Student: The target is 40S ribosomal protein S12 from core chlorophytes: MSDGEEEVVATGEEEAEVKPAAAPAPDEPMDVNTALQMVLKKALAHDGLARGLHETARALDRGEAQLCVLAEDCNQPDYKKLVEALCAEHNVSLLSVPEAKQLGQWAGLCKIDAEGEARKVVGCSSVVVTDYGEETAGLSIVQEYLKNR

The starting design is a 75-residue minibinder: GSSLSEKEKRKQKYVKFFLKLFKKLRKKNPKLKKFDPEEIAENLKERAKRPDFEIMEEELDWLDNEEDLDDWFDD

Co-folded model of the target and the binder:
């Protein structure tokens, strides 16, 4: 007496997403912050960064600035007012980043101690690019962001 | 004791640098003329008294170098 199993089973496939889940997305688009890091690194390698108020104010005043970056966590309102007004006077694009310490890292500000070792990251509240150096994918993304914002 | 601490001397040097820089730039840059120099000076001096006032280290090293300061200020 054995009838039985015609029932089958086709249990539904449950797939649960067994998925192809791992479609490796080709790439997410590079975000503006990553693009900015590339731009700053390239400019630094070409000696095209002005860093800190004394250098950035001079570059802006002389009309040499092509891009200015200002840290949002700077707690000196008059510093920010000065940089913002200089950018407006000279029609220089201004980007903000959240932290001066991060901006200092991206601008290559490491202090060499007496032993010759780079040990500290120095925060920097403002940076100006005077020479982008060579074209990069990051530069295109930053320029498109500035055009479309 | 000692006289003023090195930290306090650096704060005073930074305040002096900023105010000289601002006044110099204000002469050349019309958009800076909307800011009152006396108000800027008062606000900065009051902020410099706060214990949480910070000068970025890149500015401190530059301020300690007298040759770089000469390019911005008359002697």
């Amino acid at each position: 007496m054995s009838d039985g199993e015609e029932e089958v089973v086709a249990t539904g496939e449950e797939e649960a997403e067994v998925k192809p889940a791992a479609a490796p997305a080709p790439d997410e688009p590079m975000d503006v912050n990553t693009a900015l890091q590339m731009v700053l690194k390239k400019a630094l390698a070409h000696d095209g960064l002005a860093r800190g108020l004394h250098e950035t104010a001079r570059a802006l005043d002389r009309g040499e600035a092509q891009l200015c970056v200002l840290a949002e966590d700077c707690n000196q309102p008059d510093y920010k007012k000065l940089v913002e007004a200089l950018c407006a006077e000279h029609n220089v694009s201004l980007l903000s980043v959240p932290e001066a310490k991060q901006l200092g890292q991206w601008a290559g500000l490491c202090k060499i101690d007496a032993e010759g070792e780079a040990r500290k990251v120095v925060g920097c509240s403002s940076v100006v690019v005077t020479d982008y150096g060579e074209e990069t994918a990051g530069l295109s993304i930053v320029q498109e962001y500035l055009k479309n914002r | 004791g000692s006289s003023l601490s090195e930290k306090e001397k650096r704060k005073q040097k930074y305040v002096k640098f900023f105010l000289k820089l601002f006044k110099k730039l204000r002469k050349k840059n019309p958009k800076l003329k909307k800011f009152d120099p006396e108000e800027i000076a008062e606000n900065l001096k009051e902020r410099a008294k706060r214990p949480d006032f910070e000068i970025m280290e890149e500015e401190l090293d530059w301020l300690d170098n007298e040759e770089d300061l000469d390019d911005w200020f008359d002697d």

How does it sit?

Tutor: The structures and outcomes here are all computed predictions, with nothing measured. The binder's first helix lays Phe17, Phe18, Leu21 and Leu25 across a largely hydrophobic patch around target Leu53, Ala57 and Leu82. The following loop runs along the target helix bearing Ala85 and Glu89. Farther along the binder, Glu59 and Trp62 meet target His54, and Trp72 rests on target Arg58.

Student: Each mutant is compared with the incumbent, the best design so far. True or false: Tyr14→Met + Asp71→Ile would outperform the starting design.

Tutor: False, it is predicted to underperform. In the first helix, Tyr14 hydrogen-bonds to target Gln76, while methionine lacks the hydroxyl and only grazes it. Position 71, in the fourth helix, has little contact either way. The lost bond is a plausible cause, though the replacements aren't separated.

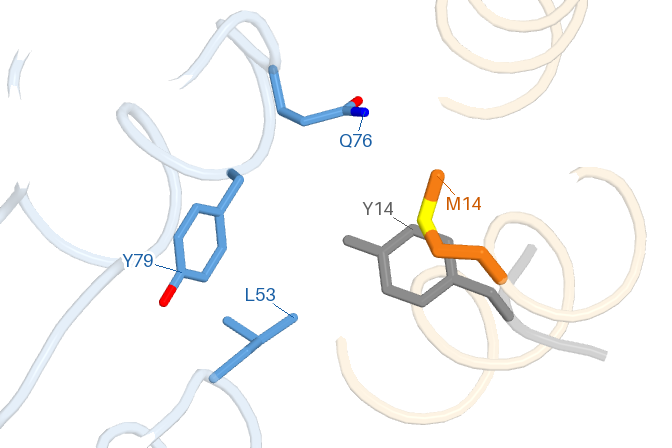
Tyr14→Met near target Leu53, Gln76 and Tyr79, with the old side chain gray, the new one orange and target residues blue. In every panel, a dashed line is a polar contact in that particular model; only those that persist from model to model count as bonds in the text.

Student: Which better describes Leu32→Tyr, a stronger binder or a weaker one?

Tutor: A weaker one, by prediction. From the loop after the first helix, Leu32 touches target Leu82 and Ala85. Tyrosine bonds to the Ala85 backbone and reaches Glu89 but leaves Leu82, as does binder Leu25. The new polar contact apparently doesn't repay the lost hydrophobic packing.

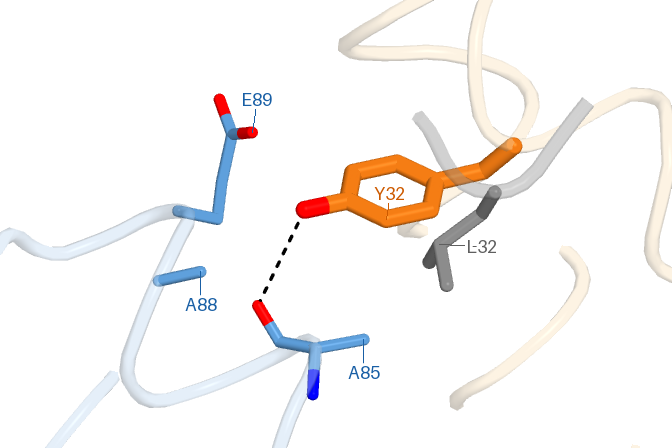
Leu32→Tyr near target Ala85, Ala88 and Glu89, with the old binder laid onto the new pose.

Student: Assume Leu32→Phe + Glu54→Tyr were introduced. Is binding predicted to drop?

Tutor: Yes, it is. Phenylalanine also leaves target Leu82, settling against Lys81 and Ala85, and binder Asn29 loses its bond to target Asp61. Tyr54, in a later loop, keeps the backbone bond to target Gln76 and adds contact with Asn75. I suspect the ring at 32 fits poorly.

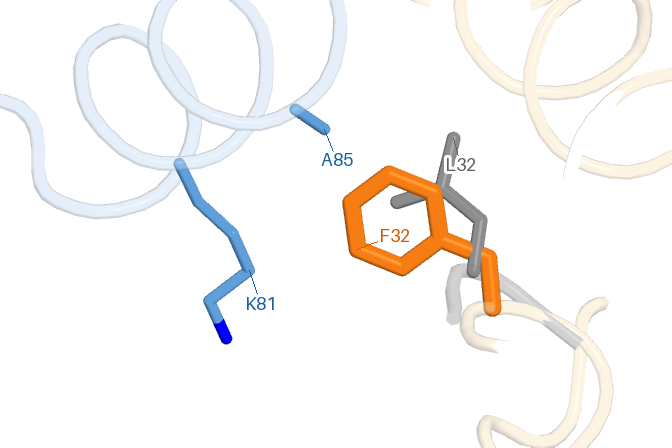
Leu32→Phe near target Lys81 and Ala85, with the old binder laid onto the new pose.

Student: Could Glu54→Lys + Trp72→Tyr weaken the interaction?

Tutor: Unlikely; the pair is expected to strengthen it and becomes the incumbent. Lys54 keeps the same backbone bond to target Gln76. In the fourth helix, Tyr72 retains tryptophan's contact with target Arg58, bonds to it through its own backbone, and reaches target His54, bonding to that residue's backbone. This added anchoring may explain the gain, but the charge reversal at 54 could contribute.

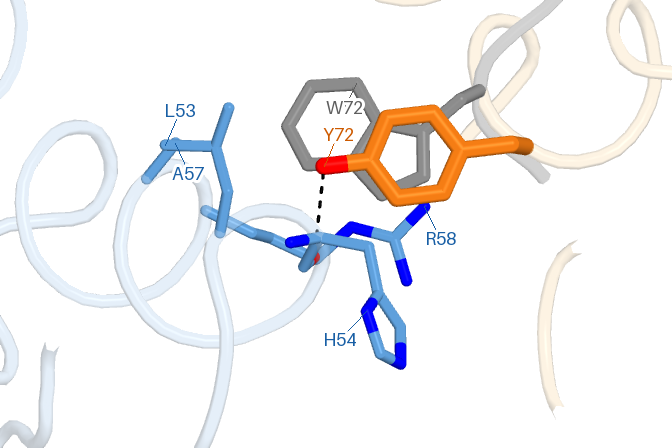
Trp72→Tyr near target Leu53, His54, Ala57 and Arg58.

Student: Up, down or flat: how does Trp62→Tyr affect binding?

Tutor: Down, in the prediction. Trp62, in the third helix, lies against target His54, whereas tyrosine finds no lasting contact. Binder Glu59 also loses its bond to that histidine, so the larger ring may support its neighbor.

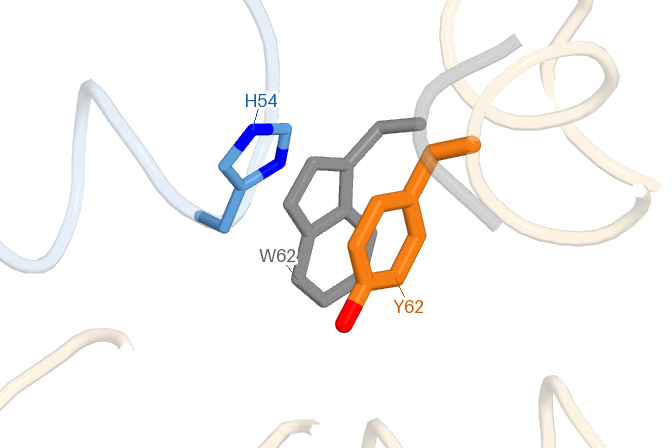
Trp62→Tyr beside target His54.

Student: True or false: Pro30→Thr would outperform the incumbent.

Tutor: False, it is modelled to do worse. This loop proline rests on target Glu89, and threonine substitutes a backbone hydrogen bond. Far away, binder Glu57 loses a salt bridge to target Lys101. Proline's rigidity may help set the pose.

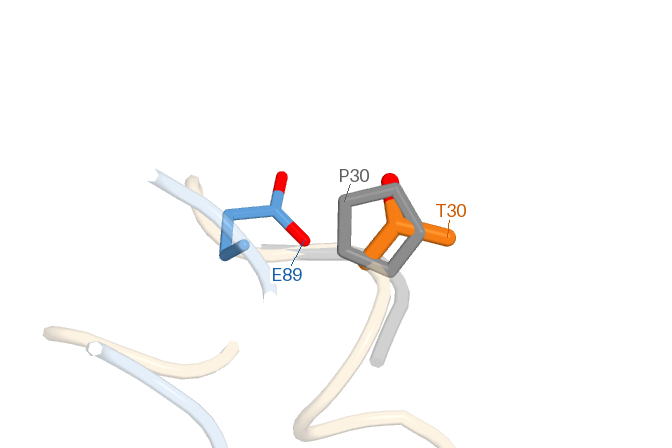
Pro30→Thr beside target Glu89.

Student: Is Leu32→Val + Ile40→Leu a stronger binder or a weaker one?

Tutor: A much weaker one, as predicted. Valine seems too short to reach target Leu82 and Ala85, and has no consistent partner. Leu40, in the second helix, keeps target Asp78 and adds Lys81. Every replacement of Leu32 so far gives up Leu82, suggesting that leucine's reach and shape both matter.

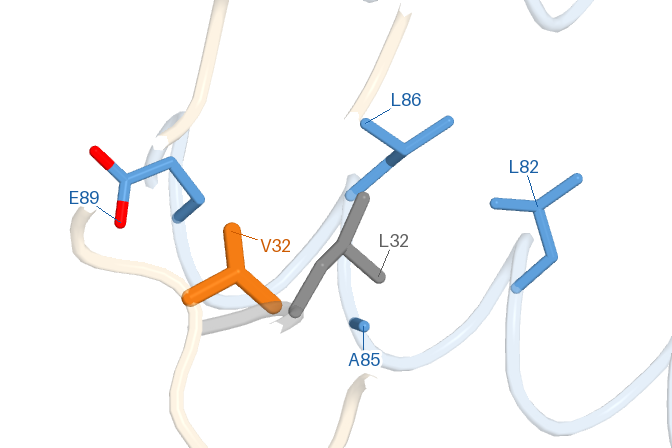
Leu32→Val near target Leu82, Ala85, Leu86 and Glu89.

Student: Suppose we introduce Glu58→Leu. Is binding predicted to drop?

Tutor: No, it is predicted to stay about level, and the incumbent stands. Binder Glu58, in the third helix, hydrogen-bonds to target Tyr79, Gly123 and Ser125. Leucine gives these up and lies against target Arg51 and Leu109 instead. Nonpolar contact may offset the polar losses.

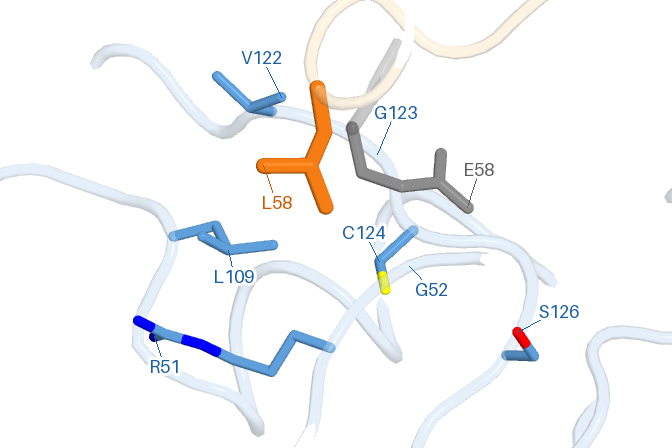
Glu58→Leu near target Arg51, Gly52, Leu109, Val122, Gly123, Cys124 and Ser126.

Student: Could Leu21→Tyr + Asn43→Glu weaken the interaction?

Tutor: Yes, the prediction is that it does. Leu21 fits among target Leu53, Ala57 and Leu82. Tyrosine keeps Ala57 but trades the leucines for target Arg58, bonding to its backbone. Position 43, in the second helix, only brushes the target either way, so lost hydrophobic packing is the likelier cause.

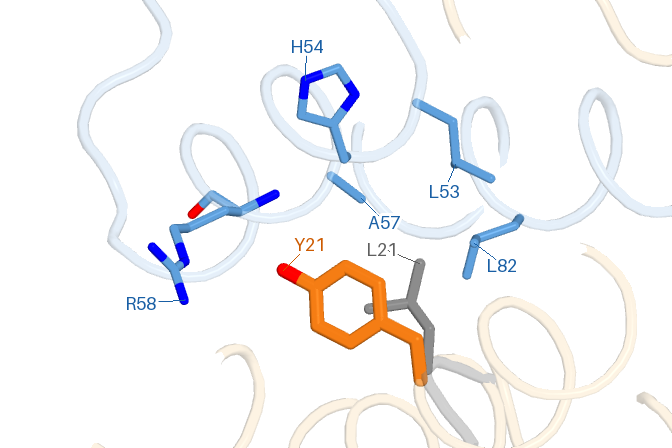
Leu21→Tyr near target Leu53, His54, Ala57, Arg58 and Leu82.

Student: Up, down or flat for Lys31→Ala + Asp75→Gln?

Tutor: Up, by prediction, and this mutant is the new incumbent. In the loop, Ala31 preserves the backbone bond to target Glu89 and touches Ala85 instead of Ala88, so lysine's long chain seems dispensable. At the binder's tail, Asp75 hardly reaches target Arg58, while the longer glutamine lies against it and hydrogen-bonds. Either replacement could be responsible.

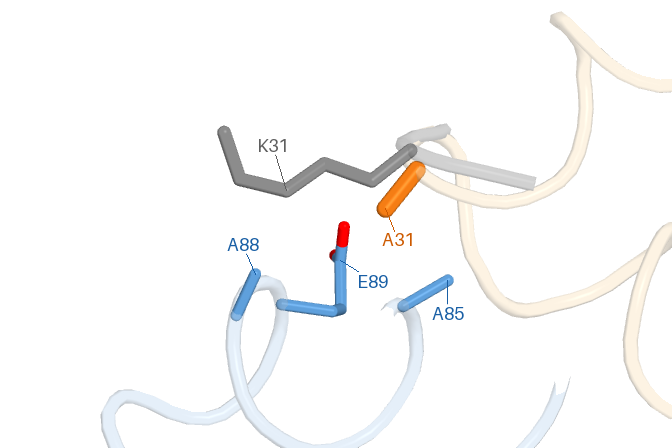
Lys31→Ala near target Ala85, Ala88 and Glu89.

Student: True or false: Leu21→Met + Asn29→Val would outperform the incumbent.

Tutor: False, it is expected to fall far behind. The loop's Asn29 hydrogen-bonds to target Asp61 and His90. Valine still touches target Leu86 and Glu89, but its side chain cannot make those bonds, which is probably costly. Met21 also exchanges target Ala57 for Leu82, and may share the blame.

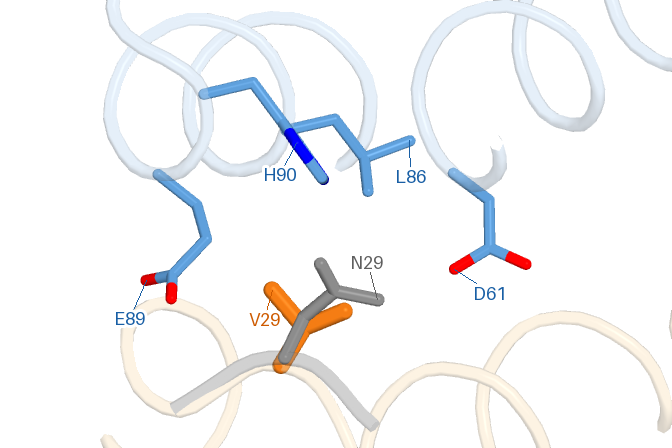
Asn29→Val near target Asp61, Leu86, Glu89 and His90.

Student: On the present incumbent, does Trp62→Tyr make a stronger binder or a weaker one?

Tutor: A far weaker one, in the prediction. Tyrosine does touch target His54 this time, yet binder Glu59 again loses its bond there, and Tyr72 and Gln75 lose theirs to target Arg58. Tryptophan seems to hold the surrounding network in place.

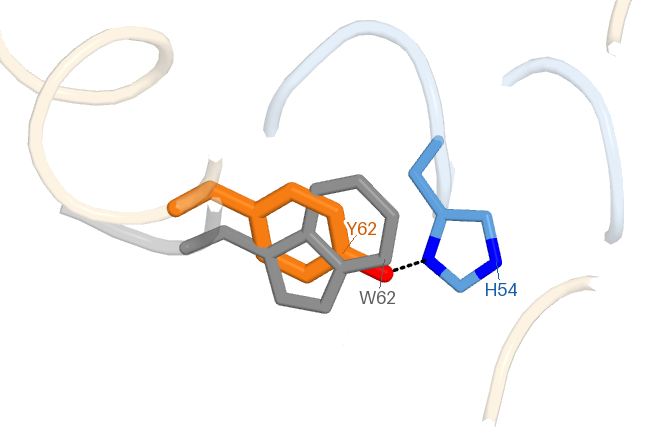
Trp62→Tyr next to target His54.

Student: Assume Phe18→Trp + Leu25→Asn. Is binding predicted to drop?

Tutor: Yes, steeply. Both sit in the first helix. Trp18 keeps phenylalanine's partners, target Leu53, Asp78, Tyr79 and Leu82. Asn25 leaves target Asp61 and Leu82 for Leu86, and binder Lys28 and Asn29 lose contacts with Asp61. A polar amide probably suits this greasy spot poorly, though tryptophan's bulk may also hurt.

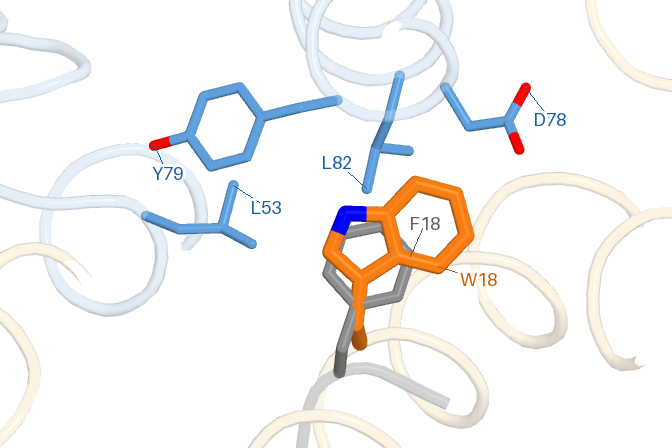
Phe18→Trp among target Leu53, Asp78, Tyr79 and Leu82.

Student: Could Phe35→Trp weaken the interaction?

Tutor: Yes, it is predicted to. The loop's Phe35 rests on target Lys81, and tryptophan spreads onto Leu82 and Ala85 too. However, binder Tyr14 loses target Gln76, and Pro30 loses target Glu89. The bigger ring may gain locally while shifting the rest of the binder.

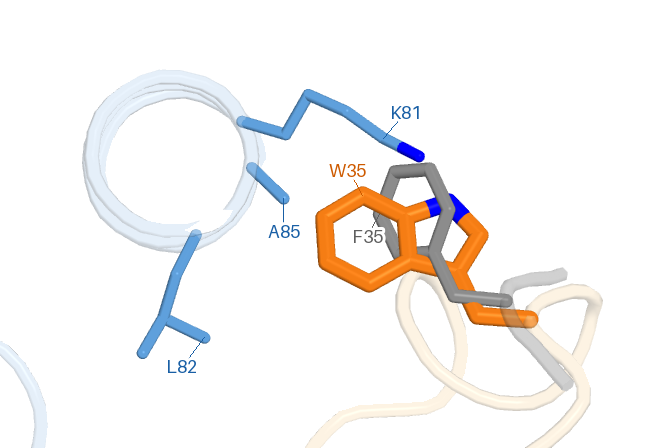
Phe35→Trp near target Lys81, Leu82 and Ala85.

Student: Up, down or flat for Tyr72→Gln + Gln75→Glu?

Tutor: Sharply down, as computed. Gln72 still touches and bonds to target His54, and Glu75 forms a salt bridge with target Arg62. But both let go of target Arg58, and binder Glu59 loses its bond to His54. The salt bridge appears a poor substitute for that grip.

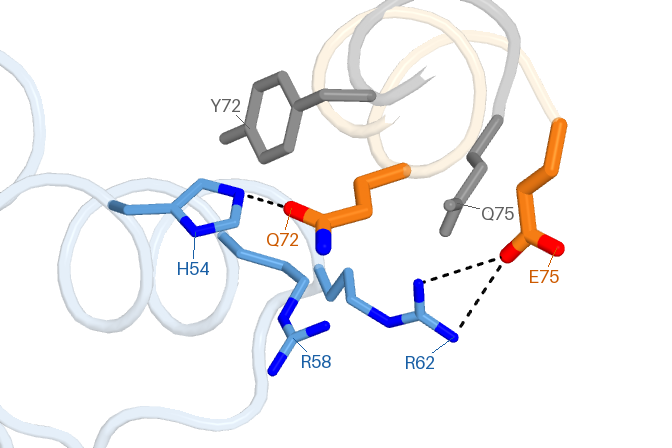
Tyr72→Gln + Gln75→Glu near target His54, Arg58 and Arg62, with the old binder laid onto the new pose.

Student: True or false: Met56→Asp would outperform the incumbent.

Tutor: True, it is predicted to, and it takes over as incumbent. Met56, in the loop before the third helix, touches target Ala100, Gly123, Cys124 and Ser125. Aspartate gives up Ala100 but hydrogen-bonds to both the backbone and side chain of Ser125. This replacement comes alone, so the gain is its own, probably because a short acceptor suits that target loop's polar groups.

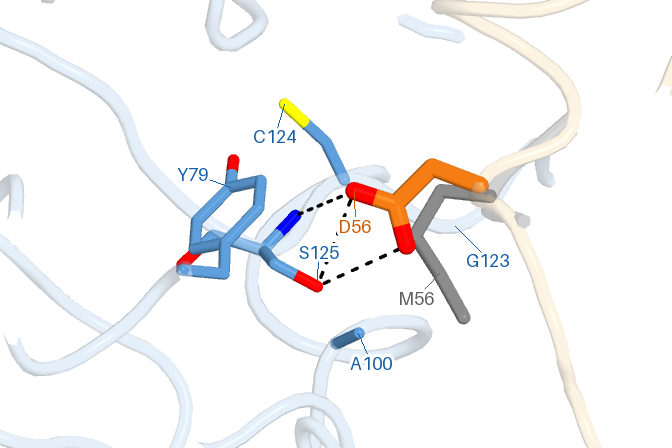
Met56→Asp near target Tyr79, Ala100, Gly123, Cys124 and Ser125.

Student: Which describes Arg47→Thr + Ile55→Lys, stronger or weaker?

Tutor: Much weaker, by prediction. From the second helix, Arg47 bonds to the backbone of target Asn75 and lies on Pro77, whereas the short threonine touches only Gln76. Loop position 55 has little contact before or after. Binder Asp52 also loses its backbone bond to Asn75, so arginine's reach may secure this edge.

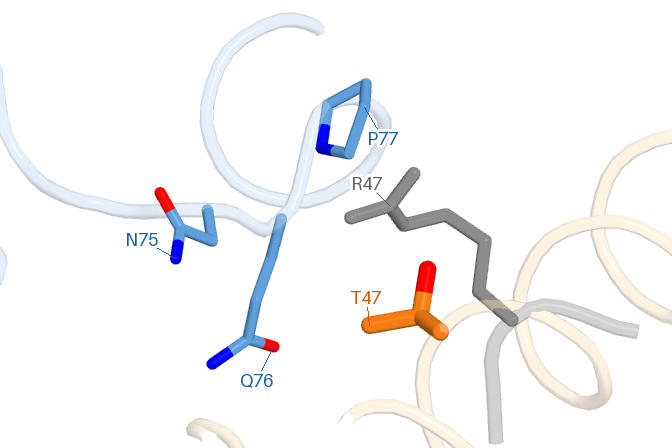
Arg47→Thr near target Asn75, Gln76 and Pro77.

Student: With Phe17→Tyr + Asp56→Gly, is binding predicted to drop?

Tutor: Yes, by a lot. Tyr17, in the first helix, stays on target His54 and adds a hydrogen bond. Gly56 loses aspartate's whole hold on target Gly123, Cys124 and Ser125, and may loosen the binder's loop. That looks the likelier cause, although Tyr17 isn't seen alone.

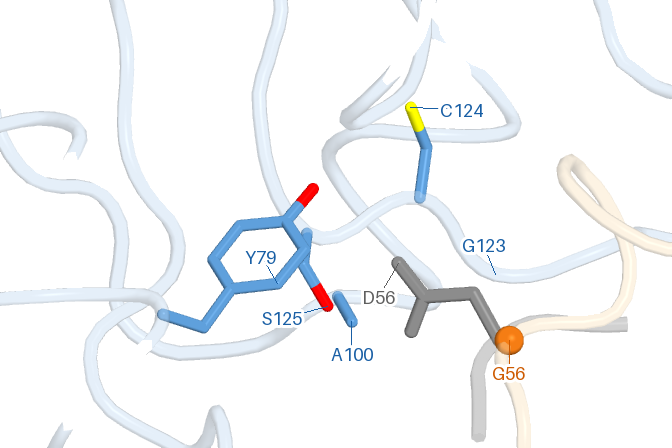
Asp56→Gly near target Tyr79, Ala100, Gly123, Cys124 and Ser125.

Student: Could Phe18→Val + Trp62→Asp weaken the interaction?

Tutor: Yes, a severe loss is predicted. Val18 keeps target Leu53 but no longer reaches Asp78, Tyr79 or Leu82. Asp62 touches target His54, yet binder Glu59 loses its bonds there, echoing the other Trp62 mutants. Removing either large ring could be damaging.

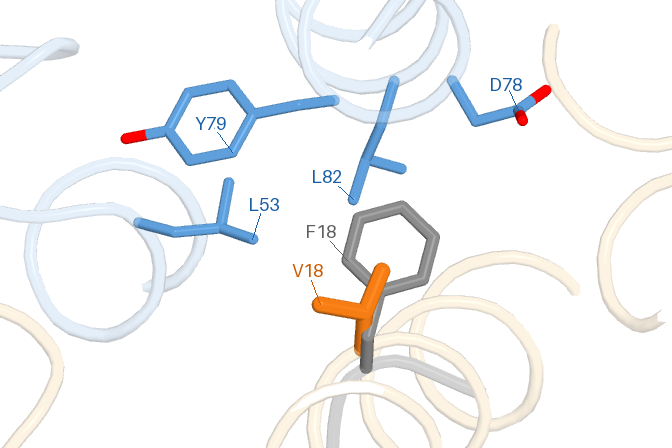
Phe18→Val near target Leu53, Asp78, Tyr79 and Leu82.

Student: Which design comes out best overall?

Tutor: The one carrying Lys31→Ala + Glu54→Lys + Met56→Asp + Trp72→Tyr + Asp75→Gln. It is predicted to bind far better than the start, with a confidently modelled interface. Its sequence is: GSSLSEKEKRKQKYVKFFLKLFKKLRKKNPALKKFDPEEIAENLKERAKRPDFKIDEEELDWLDNEEDLDDYFDQ

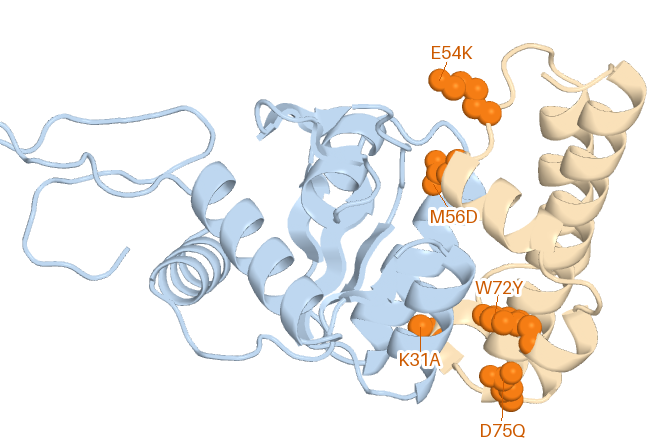
The whole final complex, with the target pale blue, the binder pale orange and side chains that differ from the start as orange spheres.

Student: So what does this target want from a binder?

Tutor: The predictions favor a closely fitted hydrophobic center, with binder Phe18 and leucines at 21, 25 and 32 covering target Leu53, Ala57, Leu82 and Ala85. Around it they favor well-placed hydrogen bonds: Tyr14 to target Gln76, Asn29 to target Asp61 and His90, Arg47 to the target Asn75 backbone, and Asp56 to target Ser125. Target His54 and Arg58 appear best held by Glu59, Trp62, Tyr72 and Gln75 together. Binder position 58 tolerates either glutamate or leucine.

The clearest things to avoid, since each is seen alone, are tyrosine at 32 or 62, tryptophan at 35 and threonine in place of Pro30. Paired mutants also argue against shrinking the hydrophobic center, making it polar or removing the polar anchors. A new contact is often not favored when it costs the neighbors theirs.